# Minibinder design against a gammaproteobacterial thioesterase

This site asks a binder to cover nonpolar side chains while accommodating charges of both signs beside them. It lies on a thioesterase from Gammaproteobacteria, where a helix bearing alanine, leucine and charged residues runs into an acidic C-terminal tail.

Target sequence: MAGVRTFSGVAHTWLCDEMGHMNTRNYVGMFDDAMQHFMLVLGHNAMVEGQRRLGWADVRHEIDYKAEVPEGALVHVECEVLRVGNSSITYRQTLILSESNEVAAVNKATSVLFDLKQRSATSIPDMMRERAALRLAEDAA

Starting minibinder, 78 residues: MRVEIVFELKVKLGDYQRFDFEKNGKEFRIVVSEKKRRFKLYSLDGDEPKPLEVSKAKVEKLSPTRLRVIIDTDLPDN

The predicted pose of the binder on its target:
Amino acid sequence: MAGVRTFSGVAHTWLCDEMGHMNTRNYVGMFDDAMQHFMLVLGHNAMVEGQRRLGWADVRHEIDYKAEVPEGALVHVECEVLRVGNSSITYRQTLILSESNEVAAVNKATSVLFDLKQRSATSIPDMMRERAALRLAEDAA
Amino acid sequence: MRVEIVFELKVKLGDYQRFDFEKNGKEFRIVVSEKKRRFKLYSLDGDEPKPLEVSKAKVEKLSPTRLRVIIDTDLPDN
């Protein structure tokens, strides 16, 4: 088990197309929700006063779609860190069919931390670097 | 429980690194920064890494690329 679970959901009817499978835009929506929770795991809590000045900008997604998600399926997303730059984190998100453990999609993502008041990229704080190291993927460690 | 670990530094002595090890049939993870002379120890027995209390710790640089960490934890020896 490599990642932390940051999202759990259901492929509800309204997320699916006429063929009874989840629409690809909803894969991205689930990855985005998972990213928000992952950043909390890494130490960015918007409810902490100084940290409301910080935000994440998505700069790259590379998504491999590996299996269809049938209507009604239970899913979850696991996240793990691949690399930490000066102002960026590269991480992997894996969408998994929870009942079978089959991988439905893999997203390699890069997000940049920026100061919302200054509107510029800012360095990843030491505490977040420490937490990111805890979550390094096996193939990145 | 006392743990002594020697490991190779992958990044050139400034960033946190992660190492996993086994002792007494249990799995552990250590996150270490040689530059900051800091580390944290975690148990991997559950679904999530659980931080462990460390009562005593010593970090020794054995070479430019090798680090020894000696720690006492509140887990029992078994």
């Amino acid at each position: 088990m490599a990642g932390v679970r940051t999202f759990s959901g259901v492929a509800h009817t309204w997320l699916c197309d006429e063929m009874g499978h989840m629409n690809t835009r909803n894969y991205v929506g689930m990855f985005d929700d998972a990213m928000q929770h992952f950043m909390l795991v890494l130490g960015h809590n918007a409810m902490v006063e100084g940290q409301r000045r910080l935000g994440w900008a998505d700069v790259r997604h590379e998504i491999d779609y590996k299996a269809e998600v049938p209507e009604g399926a239970l899913v979850h997303v696991e996240c793990e860190v691949l690399r930490v730059g000066n102002s960026s984190i590269t991480y992997r998100q894996t969408l998994i069919l929870s009942e079978s453990n089959e991988v439905a999609a893999v997203n390699k993502a890069t997000s940049v931390l920026f100061d919302l008041k200054q509107r510029s990229a800012t360095s990843i704080p030491d505490m977040m670097r420490e937490r990111a190291a805890l979550r390094l993927a096996e193939d990145a460690a | 429980m006392r743990v002594e670990i020697v490991f190779e530094l992958k990044v050139k002595l400034g960033d946190y690194q992660r190492f996993d090890f086994e002792k007494n049939g249990k799995e552990f993870r250590i996150v270490v920064s040689e530059k900051k002379r800091r580390f944290k120890l975690y148990s991997l027995d559950g679904d999530e890494p659980k931080p462990l209390e460390v009562s005593k710790a010593k970090v020794e640089k054995l070479s430019p690329t090798r680090l020894r960490v000696i720690i006492d934890t509140d887990l029992p020896d078994n």

Structures and outcomes here are computed rather than measured, with each edit judged by how a predictive model rates the interface.

At the start, binder Y16, K36, R38 and K40 meet the helix around target D126 and E130. Binder R29, V31, Y42 and P49 gather around target L134, binder E48 pairs with target R135, and binder K10 and R18 reach the tail. Each variant edits the binder and is compared with the reference, the best design so far.

## R38A and E48P

Together, R38A and E48P are predicted to be highly damaging. In the reference, binder R38 forms a salt bridge with target D126, as binder E48 does with target R135. The variant removes both charges and cannot be placed reliably on the target. Lost ion pairing is a plausible cause, though proline also restricts the loop.

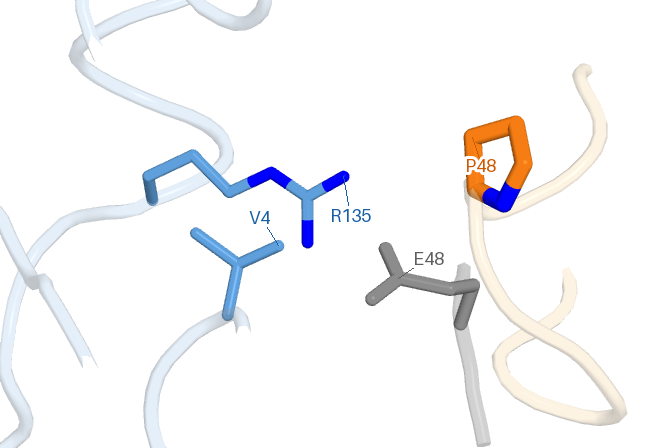
Binder edit E48P, with the old side chain gray, the new one orange, and target V4 and R135 blue. The close-ups each come from a single predicted structure, whose polar contacts are dashed; the discussion ignores those that don't recur across predictions.

## R29V

The calculation disfavors R29V. Binder R29 lies against target L134 and hydrogen-bonds to its backbone. Valine suits a strand but is short and has no side-chain donor, which probably explains why the binding mode becomes uncertain.

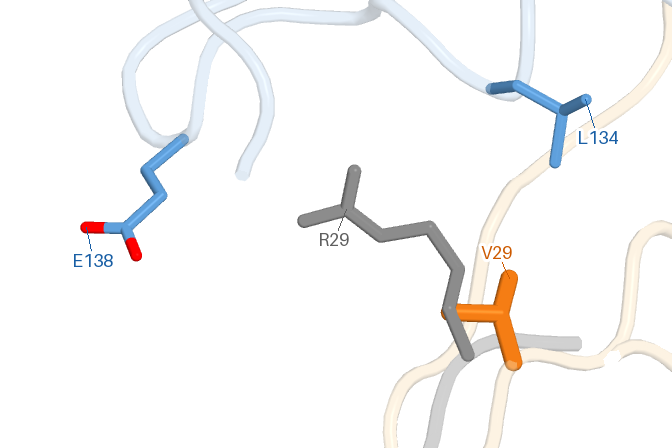
Binder edit R29V beside target L134 and E138.

## Y16E and E48G

Y16E with E48G is computed to be strongly unfavorable. Binder Y16 hydrogen-bonds to target D126 and rests across D126, R129 and E130. Glutamate replaces that ring with a negative charge near acidic residues, while glycine gives up the pairing with target R135. Either could account for the lack of a dependable complex.

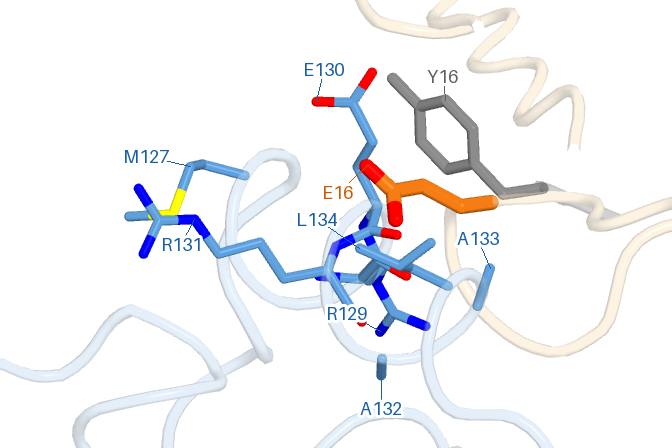
Binder edit Y16E, overlaid on the earlier pose, with target M127 and R129 through L134.

## R29A and E48R

The pair R29A and E48R is disfavored by the calculation. Alanine cannot supply binder R29's hydrogen bond to target L134, and arginine at binder position 48 would face the like charge of target R135. These are inferences from the reference, since the variant has no clear placement.

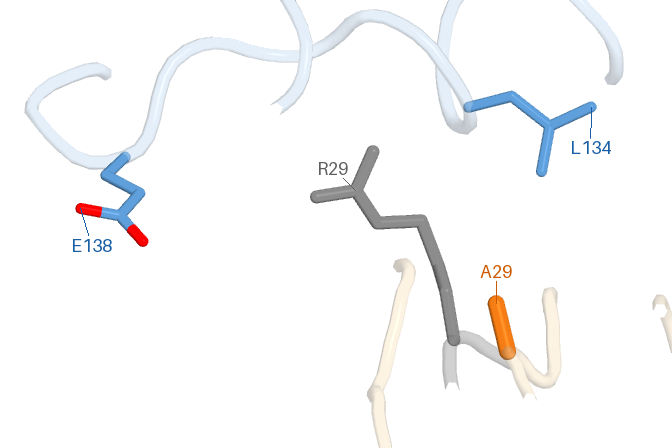
Binder edit R29A near target L134 and E138.

## V11K

V11K is predicted to be advantageous, and this variant replaces the starting design as the reference. Neither valine nor lysine at this strand position touches the target consistently. Added positive charge may complement the acidic tail, but direct contacts do not explain the gain.

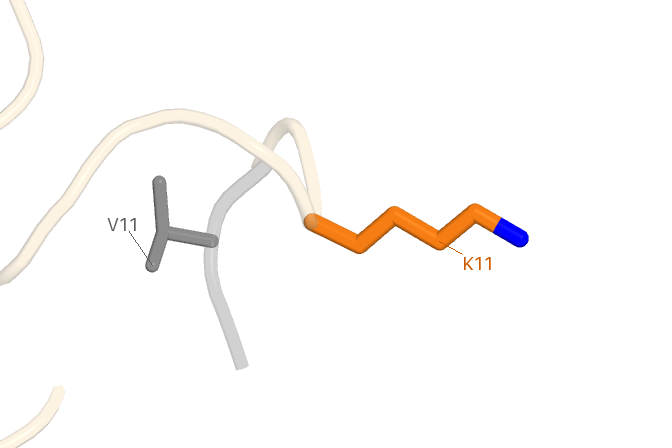
Binder edit V11K, with no target residue near enough to draw.

## S33I, K36N, R38S and Y42V

Combining S33I, K36N, R38S and Y42V is heavily disfavored by the calculation. Binder S33 has no lasting contact, but K36 and R38 pair with target D126, and binder Y42 covers target L134. The variant neutralizes those charges, shrinks the aromatic side chain and has no trustworthy docking geometry. The effects cannot be separated.

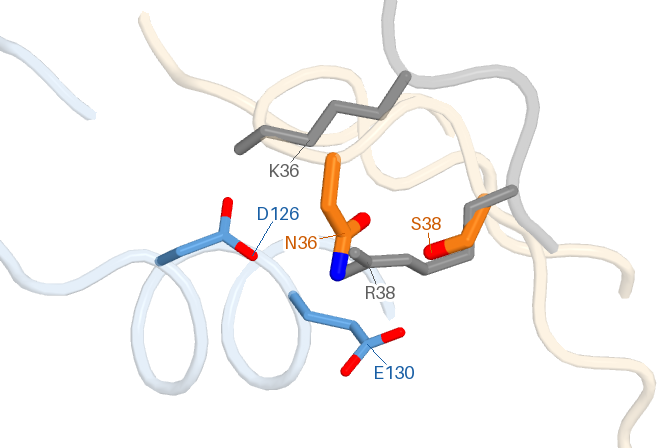
Binder edits R38S and K36N, overlaid on the earlier pose, with target D126 and E130.

## I5V and K10D

The calculation favors I5V with K10D, and both carry forward. Binder position 5 makes no persistent contact before or after. Binder K10, which met target A141 in the starting design, no longer does so steadily in the reference, and D10 only grazes it. The contacts leave this improvement unexplained.

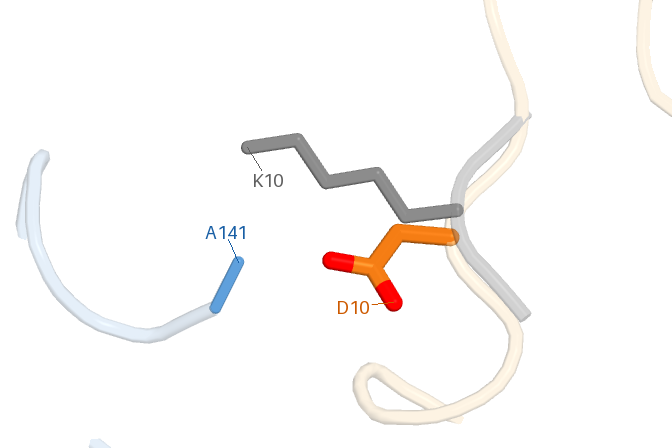
Binder edit K10D beside target A141.

## D10K, L13V, V31I and K40R

As a set, D10K, L13V, V31I and K40R are computed to be favorable, giving a new reference. Where binder L13 met only target L136, V13 nestles among target V84, R129, A132, A133 and L136. Binder I31 keeps the contact with target A133 and L134, restored K10 brushes target A141, and binder R40 loses the salt bridge to target E130.

Elsewhere, binder K11 gains a hydrogen bond to the backbone of target E138, and binder R18 pairs with that residue's charge. A compact valine may let the sheet seat better, although no edit is isolated.

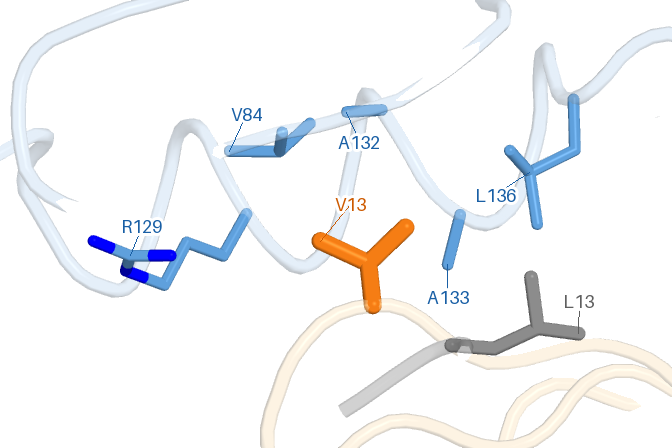
Binder edit L13V, with the old binder overlaid on the new pose, among target V84, R129, A132, A133 and L136.

## K11V and P49Y

K11V plus P49Y is predicted to be severely damaging. Binder V11 touches target L136 and A141 but cannot make lysine's hydrogen bond to E138. Binder Y49 retains target L134 while losing proline's contacts with target M1 and R135. The salt bridges of binder R18 and E48 also disappear, suggesting that new nonpolar contact cannot make up for the polar losses.

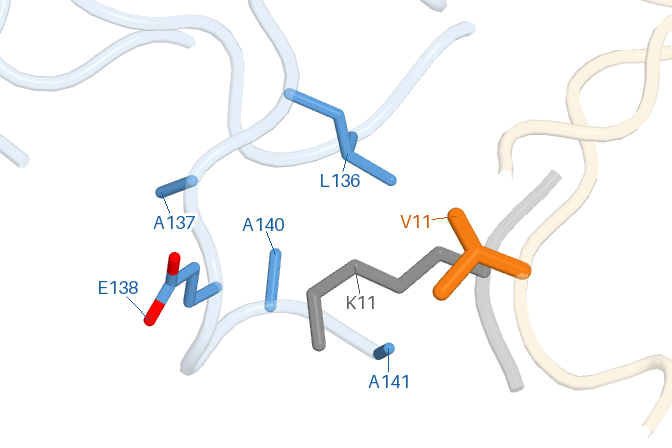
Binder edit K11V with target L136, A137, E138, A140 and A141.

## Y16T

On its own, Y16T is computed to be very unfavorable, and the binder's placement becomes uncertain. Threonine keeps a hydroxyl, but is probably too short to reach target D126 or to cover R129 and E130 as the ring does. This single edit shows how much the prediction depends on binder Y16.

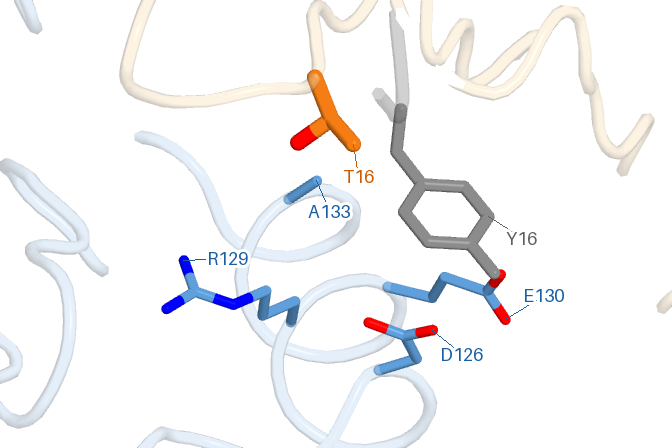
Binder edit Y16T facing target D126, R129, E130 and A133.

## K11R and R29P

The calculation strongly disfavors K11R with R29P and finds no reliable complex. Arginine preserves the charge of binder K11 near target E138. Proline, however, removes binder R29's hydrogen bond to target L134 and the salt bridge it now makes with E138. Lacking a backbone NH, it may also disturb the sheet.

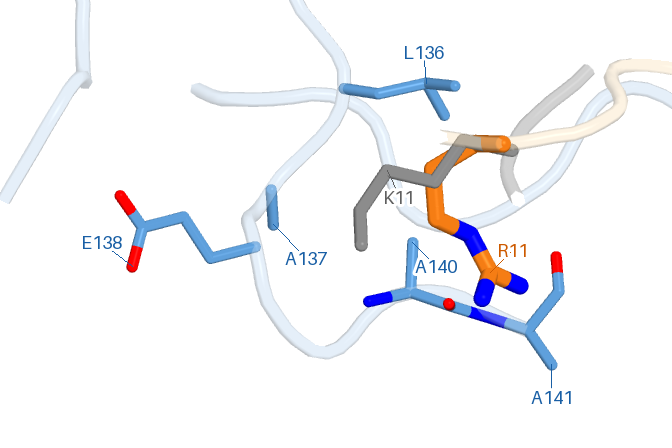
Binder edit K11R alongside target L136, A137, E138, A140 and A141.

## V13K, R40A, L44P and E48D

The variant carrying V13K, R40A, L44P and E48D is computed to be markedly unfavorable. The binder shifts, and its K13 leaves the patch valine occupied, perhaps because burying a charge is costly. Binder D48 pairs with target R131 instead of R135. Binder P44 trades target M1 for a faint touch on L134, while binder position 40 still only skims target E130. Binder Y16 and R18 find new helix contacts, but K11 and R18 release target E138.

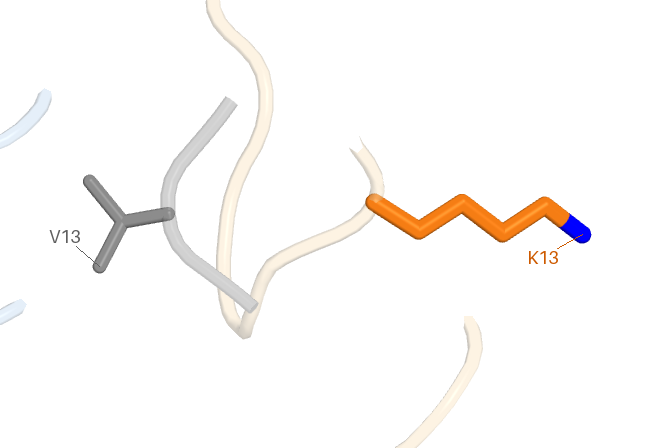
Binder edit V13K, with the old binder overlaid on the new pose and no target residue within drawing range.

## Y16W, I31V, R37G and V54I

Y16W, I31V, R37G and V54I are jointly disfavored by the calculation. Binder W16 still hydrogen-bonds to target D126 but no longer lies against it. Binder V31 keeps target A133 and L134, and binder positions 37 and 54 remain without stable contacts. Binder K11 loses target E138 and binder V13 loses target R129, which may outweigh the gains of binder K10 at target A141 and binder R40 at target E130.

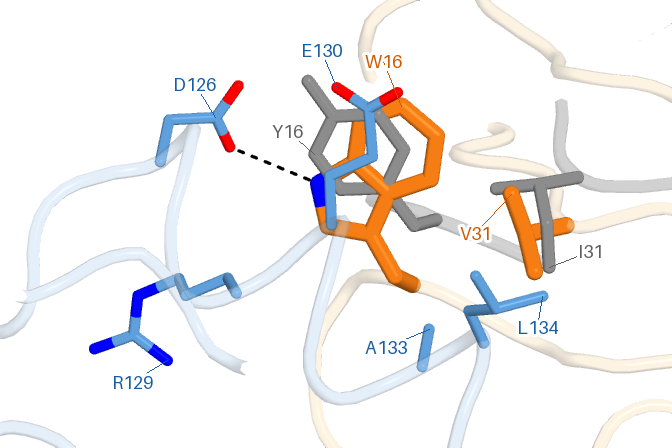
Binder edits Y16W and I31V with target D126, R129, E130, A133 and L134.

## E27K and K61R

E27K with K61R is predicted to be advantageous, so both enter the reference. Neither binder position engages the target steadily, before or after. A more positive binder might suit the acidic tail at a distance, but the contacts offer no explanation.

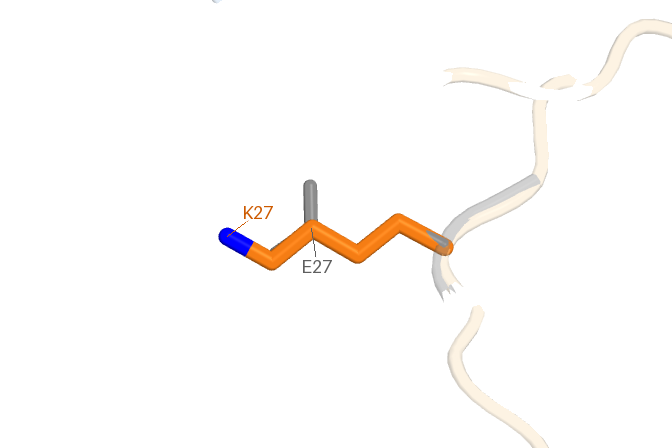
Binder edit E27K, with no target residue close enough to show.

## K36Y and Y42W

Introducing K36Y and Y42W is computed to be strongly unfavorable, with no well-defined complex. Tyrosine cannot reproduce binder K36's salt bridge to target D126, and tryptophan may be too bulky where binder Y42 meets target L134. Either edit could be responsible.

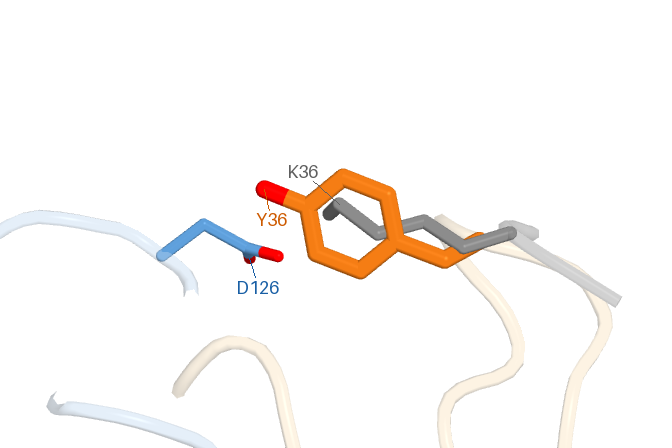
Binder edit K36Y, overlaid on the earlier pose, with target D126.

## F7V and S33N

F7V and S33N together are favored by the calculation and are kept. Binder position 7 has no regular target contact in either form, and binder N33 just reaches target D126. Binder R18 adds hydrogen bonds to the backbone of target A133 and L134, so the benefit may come indirectly from better seating at the helix end.

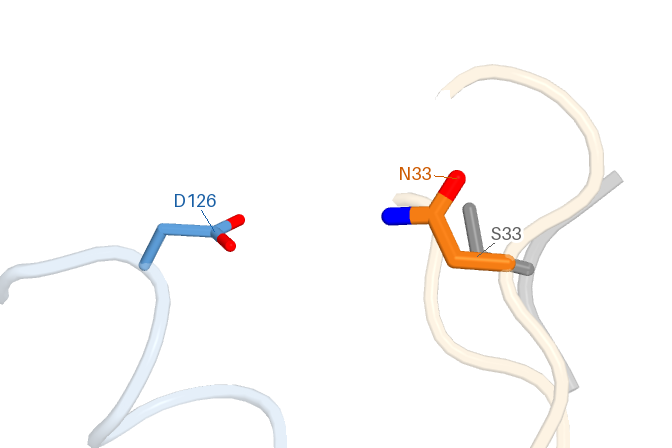
Binder edit S33N near target D126.

## K12R, Y16F, R18M and E48L

The combination of K12R, Y16F, R18M and E48L is predicted to be highly damaging. Binder K12 only brushes target L136, but the other edits strip away interacting polar groups: the hydroxyl that bonds to target D126, the guanidinium that holds the helix end and E138, and the carboxylate that pairs with R135. No convincing placement remains, suggesting that similar bulk is not enough.

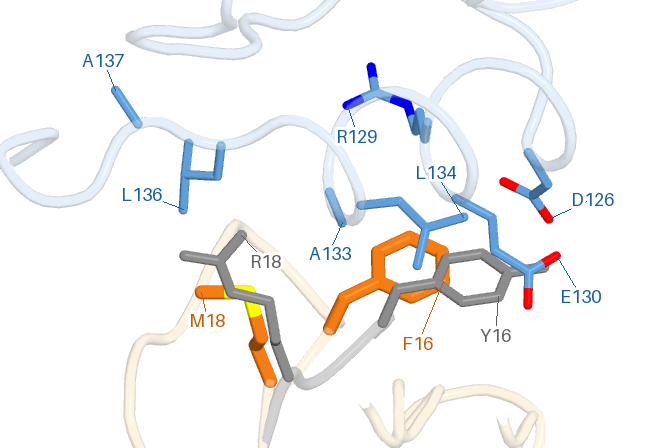
Binder edits Y16F and R18M with target D126, R129, E130, A133, L134, L136 and A137.

## K11V and R29E

The calculation heavily disfavors K11V with R29E, leaving the binding mode unresolved. Valine forfeits binder K11's hydrogen bonds to the backbone of target E138 and A140. Glutamate at binder position 29 cannot donate to the backbone of target L134 and would probably repel E138.

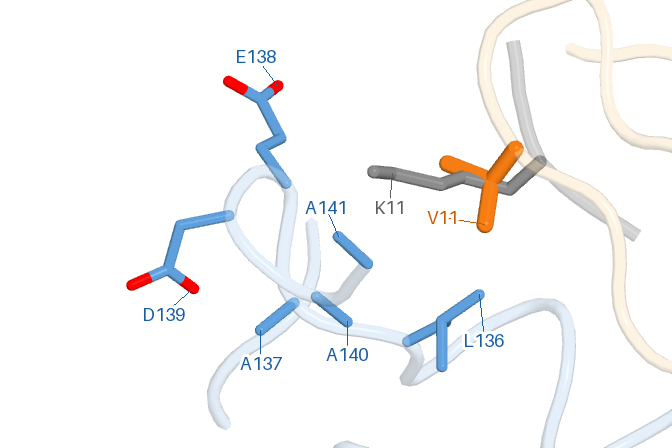
Binder edit K11V beside target L136 through A141.

## The resulting design

The best design is the variant that adds F7V and S33N, and it is computed to be far more favorable than the start. It carries I5V, F7V, V11K, L13V, E27K, V31I, S33N, K40R and K61R, and its interface is predicted with confidence.

Final sequence: MRVEVVVELKKKVGDYQRFDFEKNGKKFRIIVNEKKRRFRLYSLDGDEPKPLEVSKAKVERLSPTRLRVIIDTDLPDN

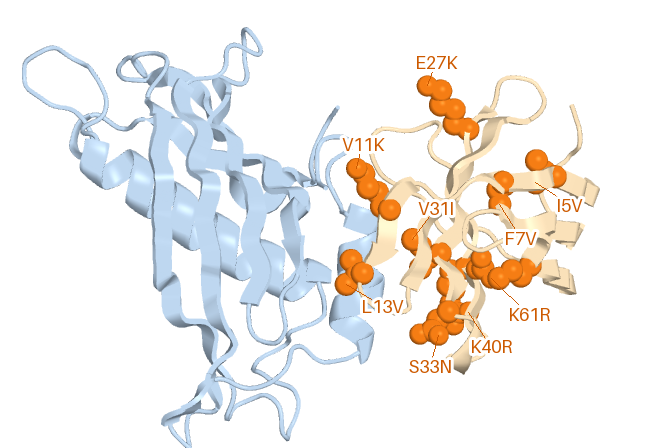
The final complex, with the target pale blue, the binder pale orange and side chains that differ from the start as orange spheres.

## What this target wants from a binder

The predictions favor long, positive hydrogen-bond donors at the helix end and tail. Binder K11, R18 and R29 all bond to target backbone there, and both arginines also pair with target E138. Along the helix, they favor tyrosine at binder position 16, offering a broad ring and a hydroxyl for target D126. Single edits support K11, Y16 and R29 most directly.

The remaining preferences rest on combined edits and modelled contacts. Compact, nonpolar binder V13 fits between target V84 and the helix, while binder I31, Y42 and P49 surround target L134. Complementary charges flank this patch, with binder K36, R38 and E48 ending up paired with target D126, E130 and R135, respectively.

The calculation argues against shortening Y16, replacing R29, charging position 13, or exchanging the binder's interacting polar groups for nonpolar ones. Every variant that introduces proline or replaces binder E48 is also disfavored, though always alongside other edits. Positions outside the interface can bring predicted gains while these contacts are preserved.